The target was a DeoR/GlpR family DNA-binding transcription regulator from Spiroplasma.

Target sequence: MLEKNDVIFVGAGSTCEIFVTLIDKPIKIVTNSFRILQLAKDNPNVQYNVLFGGKLREKSQAFYGSFCEESLSLIQFSKVIFSANTIDKTGSVFKSNEEEARVELAALARVQVKILLADSMKFDKIGFFKFYDVKDASYLVTDRPEVIKQYYFNVKVI

Starting minibinder sequence: MSEYERVVLFWLEEMGYELVSLEIPKEGEPPGRITLWNREKGEAIIIYVDEEGRELRRETYRRRR

Modelled complex:
């Protein structure tokens, strides 16, 4: 799924953290998350790693705000990797915090390949702030693709 | 908690700066860079760090008014 020399944005969240530890091609990472930054630094396949700041949300250890959003909107990502707190039966994607969602939206705005990560436990649940729809993603990556395909979200499930 | 995180949190919480960016280059190609901004002072600081996050040097820039 990743290709050599990709420039990717990776959002905050434990599913994204696991993704970073598994990267096996030389790539560059941009993020707003301290945890992603550290994991990327520890992965020898990450050739360059930058965090854009702003205001820090201590609960998630992720940066947010208009400065962060503006910085990300100037970058041409080849792929964006992001996650959800929950996804409902209709394919609505939720985050618990609007300001963090806006950072991810800024990264998503200029990319063709959008990779949504969600384990099977995130599905069929109500969320707080809808920011995305599964059908707009390029891929939905999950631990149980055969179960998740039964929702028929009109997205490639892998 | 990494040394990068400790340095950033110190400047945010104790010194009243905002983080602009934290850049970590390819392994073996130090230094990394922590860029900070203080809007009230009109001051930017670039802290250059080794691969462990330890400060090597810093540069301070003030906006002329």
């Amino acid at each position: 799924m990743l290709e050599k020399n990709d420039v990717i944005f990776v959002g905050a969240g434990s599913t994204c953290e696991i993704f970073v530890t598994l990267i096996d091609k030389p790539i560059k990472i941009v993020t707003n998350s301290f945890r992603i930054l550290q994991l990327a630094k520890d992965n020898p396949n990450v050739q360059y790693n930058v965090l854009f700041g702003g205001k820090l949300r201590e609960k998630s250890q992720a940066f947010y705000g208009s400065f962060c959003e503006e910085s990300l909107s100037l970058i041409q990502f080849s792929k964006v990797i992001f996650s959800a707190n929950t996804i409902d039966k209709t394919g609505s994607v939720f985050k618990s915090n609007e300001e963090e969602a806006r950072v991810e939206l800024a990264a998503l705005a200029r990319v063709q390949v959008k990779i949504l990560l969600a384990d099977s436990m995130k599905f069929d649940k109500i969320g707080f702030f809808k920011f995305y729809d599964v059908k707009d993603a390029s891929y939905l990556v999950t631990d149980r693709p055969e179960v998740i395909k039964q929702y028929y979200f009109n997205v490639k499930v892998i | 908690m990494s040394e990068y995180e400790r340095v950033v949190l110190f400047w945010l919480e104790e010194m009243g700066y905002e983080l602009v960016s934290l850049e970590i280059p390819k392994e073996g190609e130090p230094p990394g860079r922590i860029t900070l901004w203080n809007r009230e002072k009109g001051e930017a600081i670039i802290i250059y760090v080794d691969e462990e996050g330890r400060e090597l040097r810093r540069e301070t820039y003030r906006r002329r008014r």

All structures and binding effects described here were predicted by computer, not measured in a laboratory.

## Trial 1: Positions 24 and 26

The predicted outcome of I24L/K26T for engagement of the target was a loss. On the binder's first strand, Leu24 kept isoleucine's contacts with target Leu37 and Lys41 and its backbone hydrogen bond to target Asn49. In the following loop, Thr26 rested against target Tyr48 but gave up lysine's backbone bond to target Gln47, which may have loosened that end of the interface. The starting design remained the current lead.

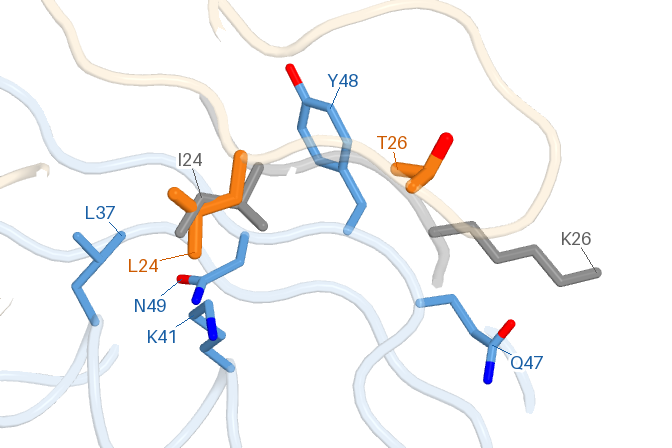
I24L/K26T near target Leu37, Lys41, Gln47, Tyr48 and Asn49, with old side chains gray, new ones orange and target residues blue. Throughout, dashed lines are the polar contacts of just the one model drawn; the text counts only contacts that most of the models share.

## Trial 2: Positions 5, 19 and 23

For the binder carrying E5D/L19F/E23A, predicted association was strongly disfavored relative to the current lead. Binder Glu5, in the first helix, had touched target Phe34. On the strand, Leu19 had lain against target Gly53 and Phe63, and Glu23 against target Tyr48 and Val50. The variant had no reliable docked structure, so the responsible mutation could not be identified.

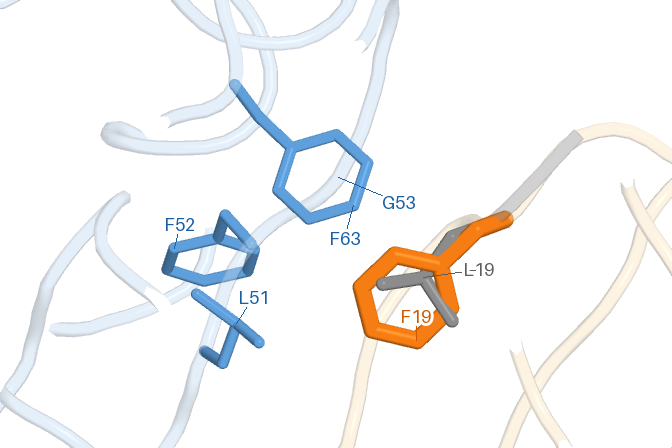
L19F beside target Leu51, Phe52, Gly53 and Phe63.

## Trial 3: Positions 19 and 21

With L19Y/S21Y applied, binding was predicted to be greatly reduced. Binder Leu19 had made a backbone bond to target Gly54, and the small Ser21 had sat against target Phe52. The bulky rings may have crowded the pairing of binder and target backbones, although the modelled complex was too uncertain to show this.

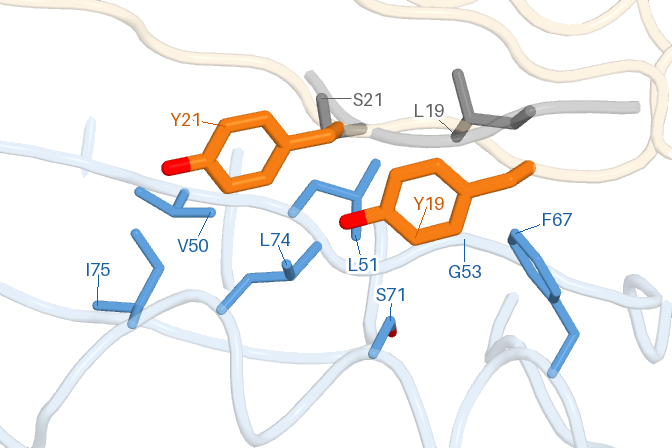
L19Y/S21Y with target Val50, Leu51, Gly53, Phe67, Ser71, Leu74 and Ile75.

## Trial 4: Positions 22 and 26

L22I/K26P brought a predicted improvement and became the current lead. Binder Ile22 preserved leucine's contact with target Leu37 and its backbone bond to target Leu51. Pro26, which has no amide hydrogen, still touched target Gln47 but lost the backbone bond. The binder's helix also shed contacts with target Phe34 and Phe63, so the contacts did not explain the gain. Isoleucine's preference for strands may have contributed.

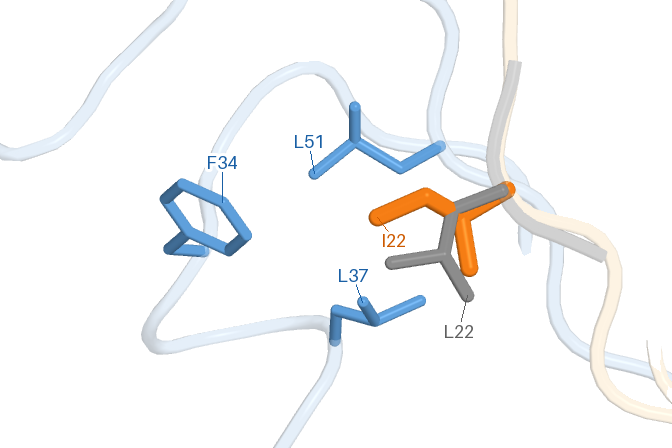
L22I next to target Phe34, Leu37 and Leu51.

## Trial 5: Positions 13 and 25

The binder carrying E13D/P25D was favored over the current lead in the prediction, and replaced it. In the helix, Asp13 stayed near the like-charged target Glu58, while Asp25 only grazed target Gln47 and Tyr48, as proline had. Binder Glu23 gained contact with target Tyr48, and Pro26 eased away from target Gln47. Removing a proline might have relaxed the strand's end, but neither mutation was tested alone.

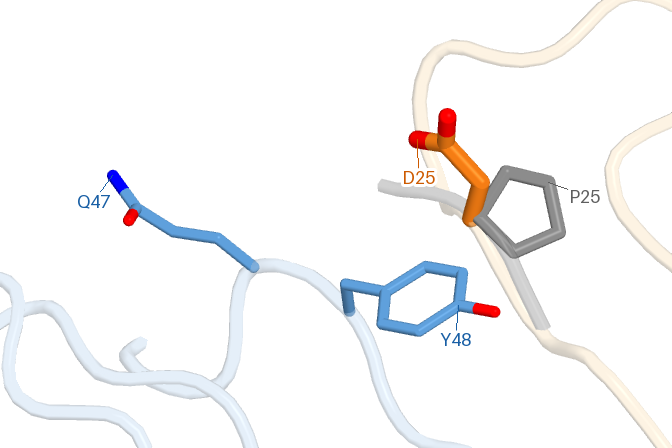
P25D alongside target Gln47 and Tyr48.

## Trial 6: Positions 23, 24 and 51

With E23R/I24K/E51Q, expected binding fell sharply. Binder Arg23 kept a hydrogen bond to target Tyr48 but no longer lay against its ring. Lys24 lost isoleucine's contact with target Lys41, as did binder Tyr4, and Gln51 in a binder loop made no lasting contact. A plausible cause was the positive charge introduced beside target Leu37 and Lys41, where a nonpolar side chain had been.

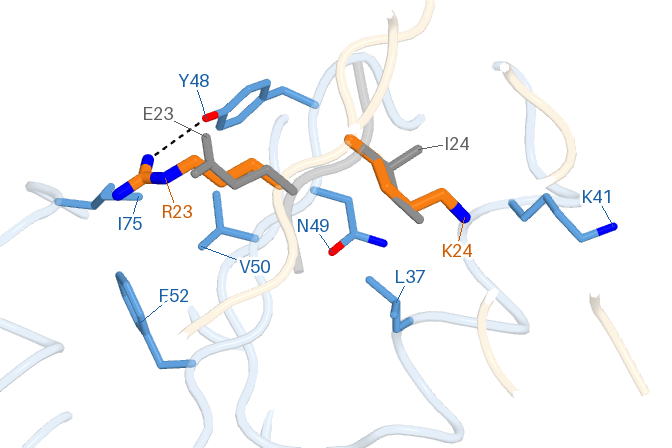
I24K and E23R with target Leu37, Lys41, Tyr48, Asn49, Val50, Phe52 and Ile75.

## Trial 7: Positions 9 and 23

The computed outcome of L9M/E23V was essentially no change, and the current lead stayed. Met9 reached from the binder's helix to target Leu56, which leucine had only brushed. Val23 gave up glutamate's hydrogen bond to target Tyr48 but still covered that ring and target Val50. The bond therefore seemed dispensable, unless the new methionine contact made up for it.

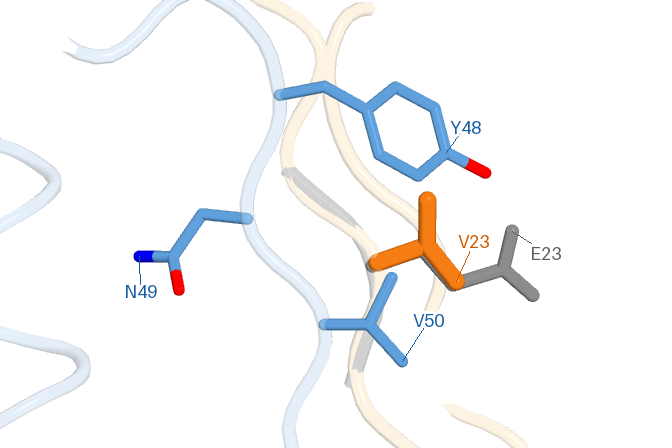
E23V beside target Tyr48, Asn49 and Val50.

## Trial 8: Positions 5, 20 and 22

For E5I/V20L/I22T, modelled association was heavily disfavored, and no dependable binding arrangement emerged. In the current lead, binder Glu5 had been marginal, but Val20 had touched target Phe67 and Ile22 had covered target Phe34 and Leu37. Threonine is branched like isoleucine but smaller and polar, so it may have suited that greasy patch poorly. The other mutations could also have been responsible.

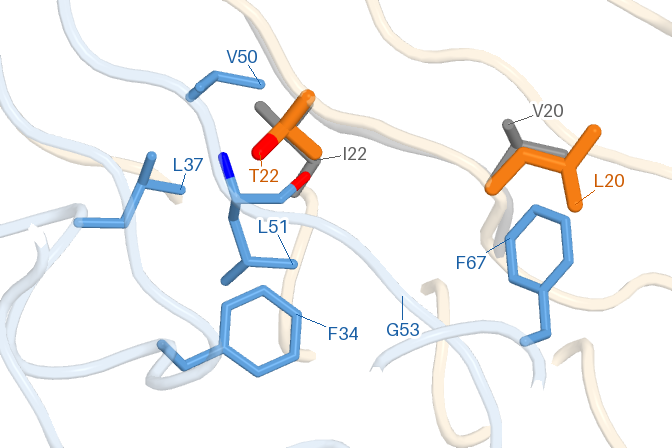
I22T and V20L laid onto the earlier design's pose, with target Phe34, Leu37, Val50, Leu51, Gly53 and Phe67.

## Trial 9: Positions 22 and 23

With I22M/E23D applied, predicted binding was reduced. Binder Asp23 reproduced glutamate's contacts, including the hydrogen bond to target Tyr48. Met22 held on to target Leu37 but lost target Phe34, suggesting that a flexible chain filled the site less well than isoleucine. Added contacts elsewhere, such as binder Leu12 with target Phe63, did not compensate.

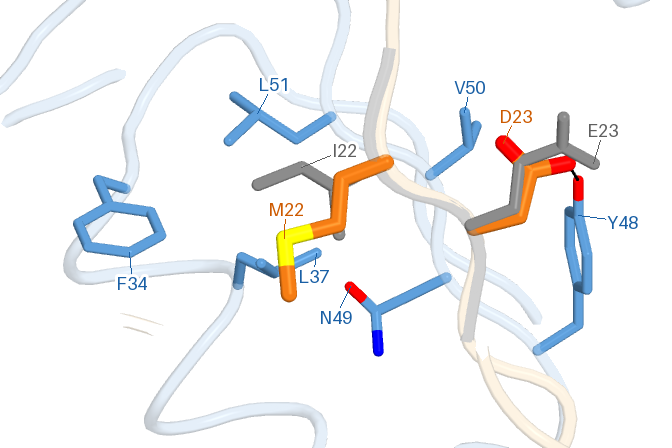
I22M/E23D with target Phe34, Leu37, Tyr48, Asn49, Val50 and Leu51.

## Trial 10: Positions 21, 22 and 24

S21D/I22W/I24F produced a large predicted loss. It put a charge where binder Ser21 had met target Phe52, and large rings in place of both isoleucines flanking target Leu37. Either could have disturbed the strand pairing, but no trustworthy complex was obtained to distinguish them.

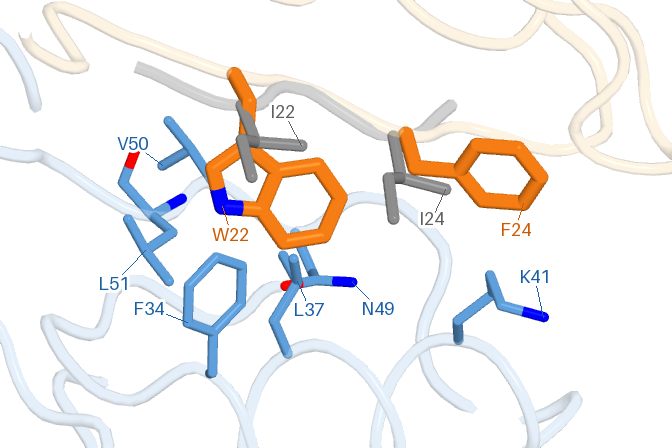
I22W and I24F laid onto the earlier design's pose, with target Phe34, Leu37, Lys41, Asn49, Val50 and Leu51.

## Trial 11: Positions 4 and 21

The Y4F/S21A binder was predicted to be on par with the current lead and was not carried forward. Each mutation removed a hydroxyl group. In the binder's helix, Phe4 still leaned on target Lys41, and on the strand Ala21 still met target Phe52, so neither hydroxyl appeared essential.

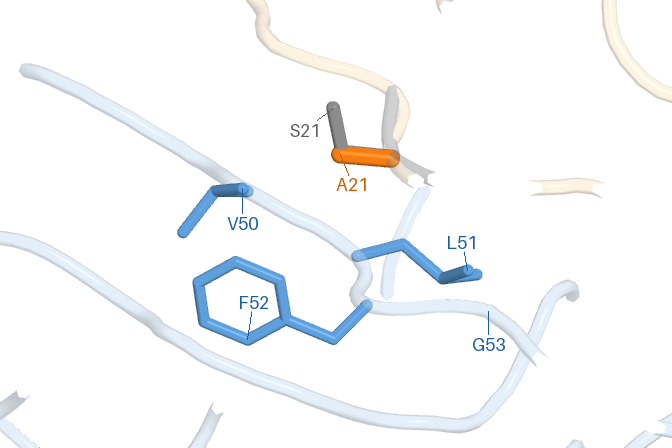
S21A near target Val50, Leu51, Phe52 and Gly53.

## Trial 12: Positions 5, 26 and 51

With E5Q/P26K/E51L, predicted binding was enhanced, and this became the current lead. Binder Gln5 settled against target Phe34 and hydrogen-bonded to target Gln61, both of which glutamate had only skimmed. The binder's new Leu51 remained peripheral.

Where proline had made little contact, binder Lys26 restored the backbone bond to target Gln47 and hydrogen-bonded to the backbone of target Lys41, Asn43 and Val46. Lysine's ammonium group suits the exposed carbonyl oxygens at a helix end like this one. The starting design's Lys26 had lacked that network, so it probably depended on the surrounding mutations.

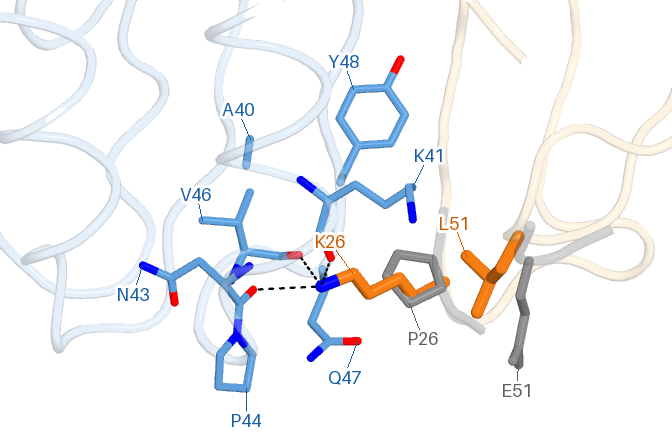
P26K and E51L with target Ala40, Lys41, Asn43, Pro44, Val46, Gln47 and Tyr48.

## Trial 13: Positions 22 and 26

The modelled outcome of I22W/K26Y was a steep loss. Binder Trp22 retained isoleucine's contacts with target Phe34 and Leu37. Tyr26 kept bonds to the backbone of target Lys41 and Gln47, but lost those to Asn43 and Val46 along with lysine's close packing. A neutral hydroxyl was probably a poor substitute for the ammonium group, though tryptophan's bulk may also have mattered.

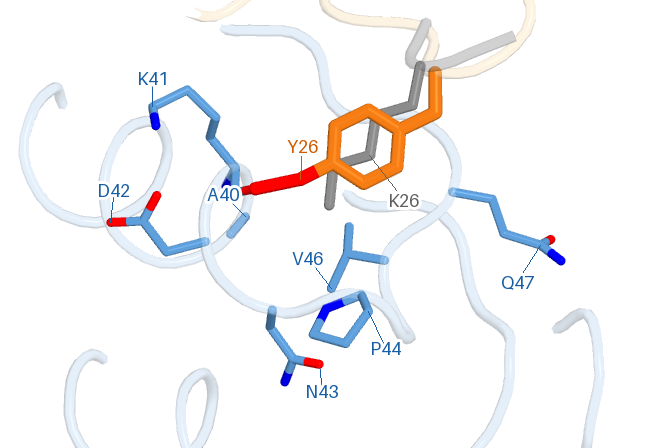
K26Y beside target Ala40, Lys41, Asp42, Asn43, Pro44, Val46 and Gln47.

## Trial 14: Positions 5, 22 and 24

For the binder carrying Q5D/I22A/I24V, computed association was weaker than for the current lead. Binder Asp5 traded its bond to target Gln61 for one to Gln38 and a salt bridge with target Lys41. However, Ala22 lost target Phe34 and Leu37, and Val24 also fell short of Leu37. The backbone bonds survived, suggesting that lost hydrophobic contact outweighed the new charge pair.

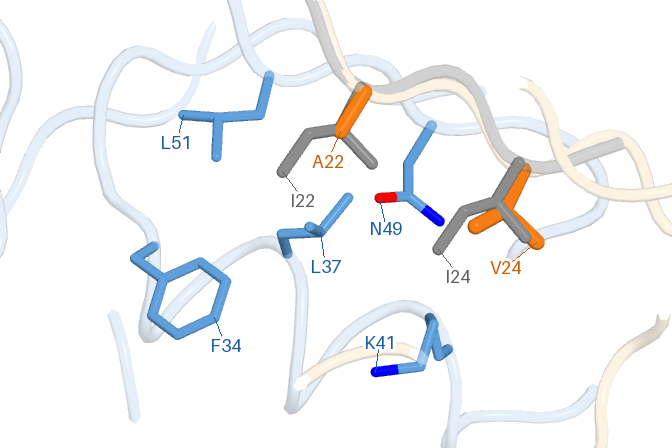
I24V and I22A with target Phe34, Leu37, Lys41, Asn49 and Leu51.

## Trial 15: Positions 19 and 25

With L19Y/D25W applied, binding was expected to weaken. Binder Trp25 lay against target Tyr48, as aspartate now did. Tyr19 left target Gly53 and Phe63 for Phe67 and lost the backbone bond to target Gly54, while binder Val20 shifted the opposite way. The ring apparently rearranged this end of the strand at a cost.

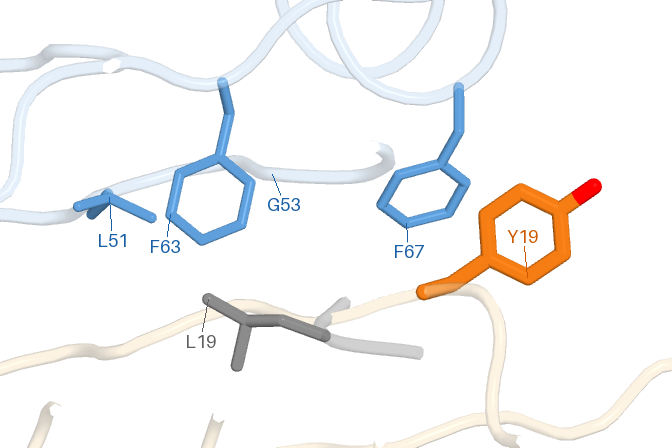
L19Y among target Leu51, Gly53, Phe63 and Phe67.

## Trial 16: Positions 20 and 51

V20A/L51R made no appreciable difference to predicted engagement, so the current lead was retained. Binder Ala20 kept valine's backbone bond to target Gly53 and its contact with target Phe67, which binder Trp37 now touched as well. Binder Arg51, like leucine, scarcely reached target Lys41. Both positions seemed to allow some latitude.

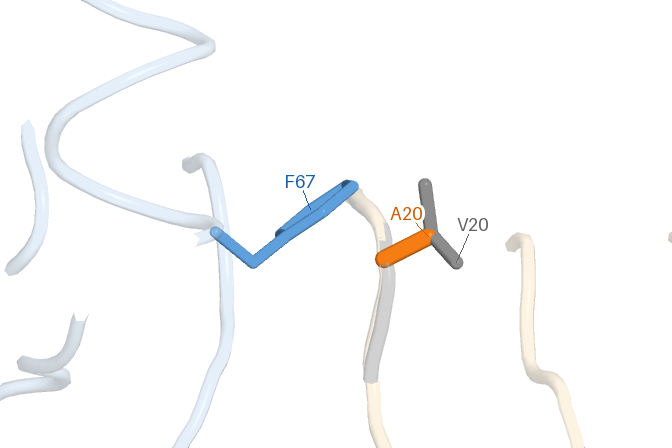
V20A next to target Phe67.

## Trial 17: Positions 19 and 26

The binder carrying L19M/K26E was disfavored relative to the current lead in the prediction. Binder Met19 preserved leucine's contacts. Glu26 kept its hold on target Gln47 but lost the bonds to the backbone of target Lys41, Asn43 and Val46. A carboxylate cannot donate hydrogen bonds to carbonyls, making this the likelier source of the loss.

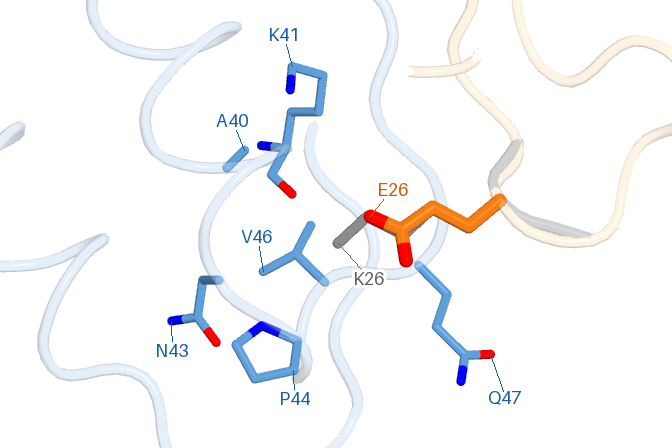
K26E with target Ala40, Lys41, Asn43, Pro44, Val46 and Gln47.

## The resulting design

The best design came from trial 12. It carried E5Q/E13D/L22I/P25D/E51L, with Lys26 restored, and was predicted to bind far better than the starting design, through a confidently modelled interface.

Final sequence: MSEYQRVVLFWLDEMGYELVSIEIDKEGEPPGRITLWNREKGEAIIIYVDLEGRELRRETYRRRR

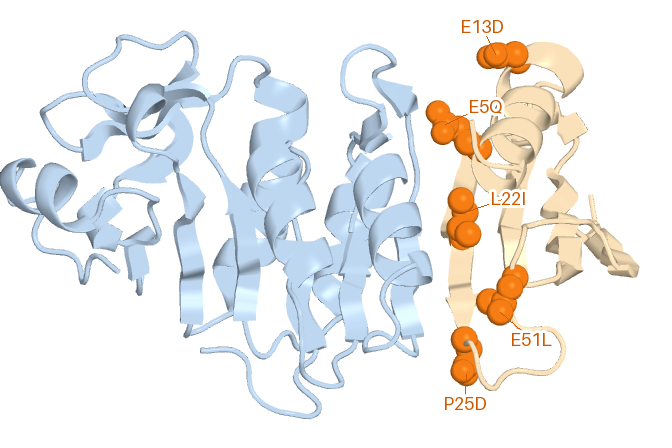
The final complex, with the target pale blue, the binder pale orange and side chains that differ from the start as orange spheres.

## What this target wants

The predictions favored a binder strand, with its adjoining loop, hydrogen-bonded along the target backbone from Gln47 to Gly54. They preferred medium-sized nonpolar side chains on it: Leu19 against target Gly53 and Phe63, Ile22 against target Phe34 and Leu37, and Ile24 against target Leu37 and Lys41. Beyond the strand, they favored binder Lys26 donating hydrogen bonds to the target backbone at Lys41, Asn43 and Val46. The binder's helix added support, with an aromatic ring at position 4 on target Lys41, and Gln5 and Val8 on target Phe34.

Binder positions 20 and 21 accepted small side chains, position 23 took glutamate or valine, and position 51 seemed permissive. Since mutations always came in groups, these preferences remain inferences. The predictions argued against aromatic rings at binder positions 19, 21, 22 and 24, against shrinking the isoleucines or making them polar, and against replacing a well-seated Lys26 with tyrosine or glutamate.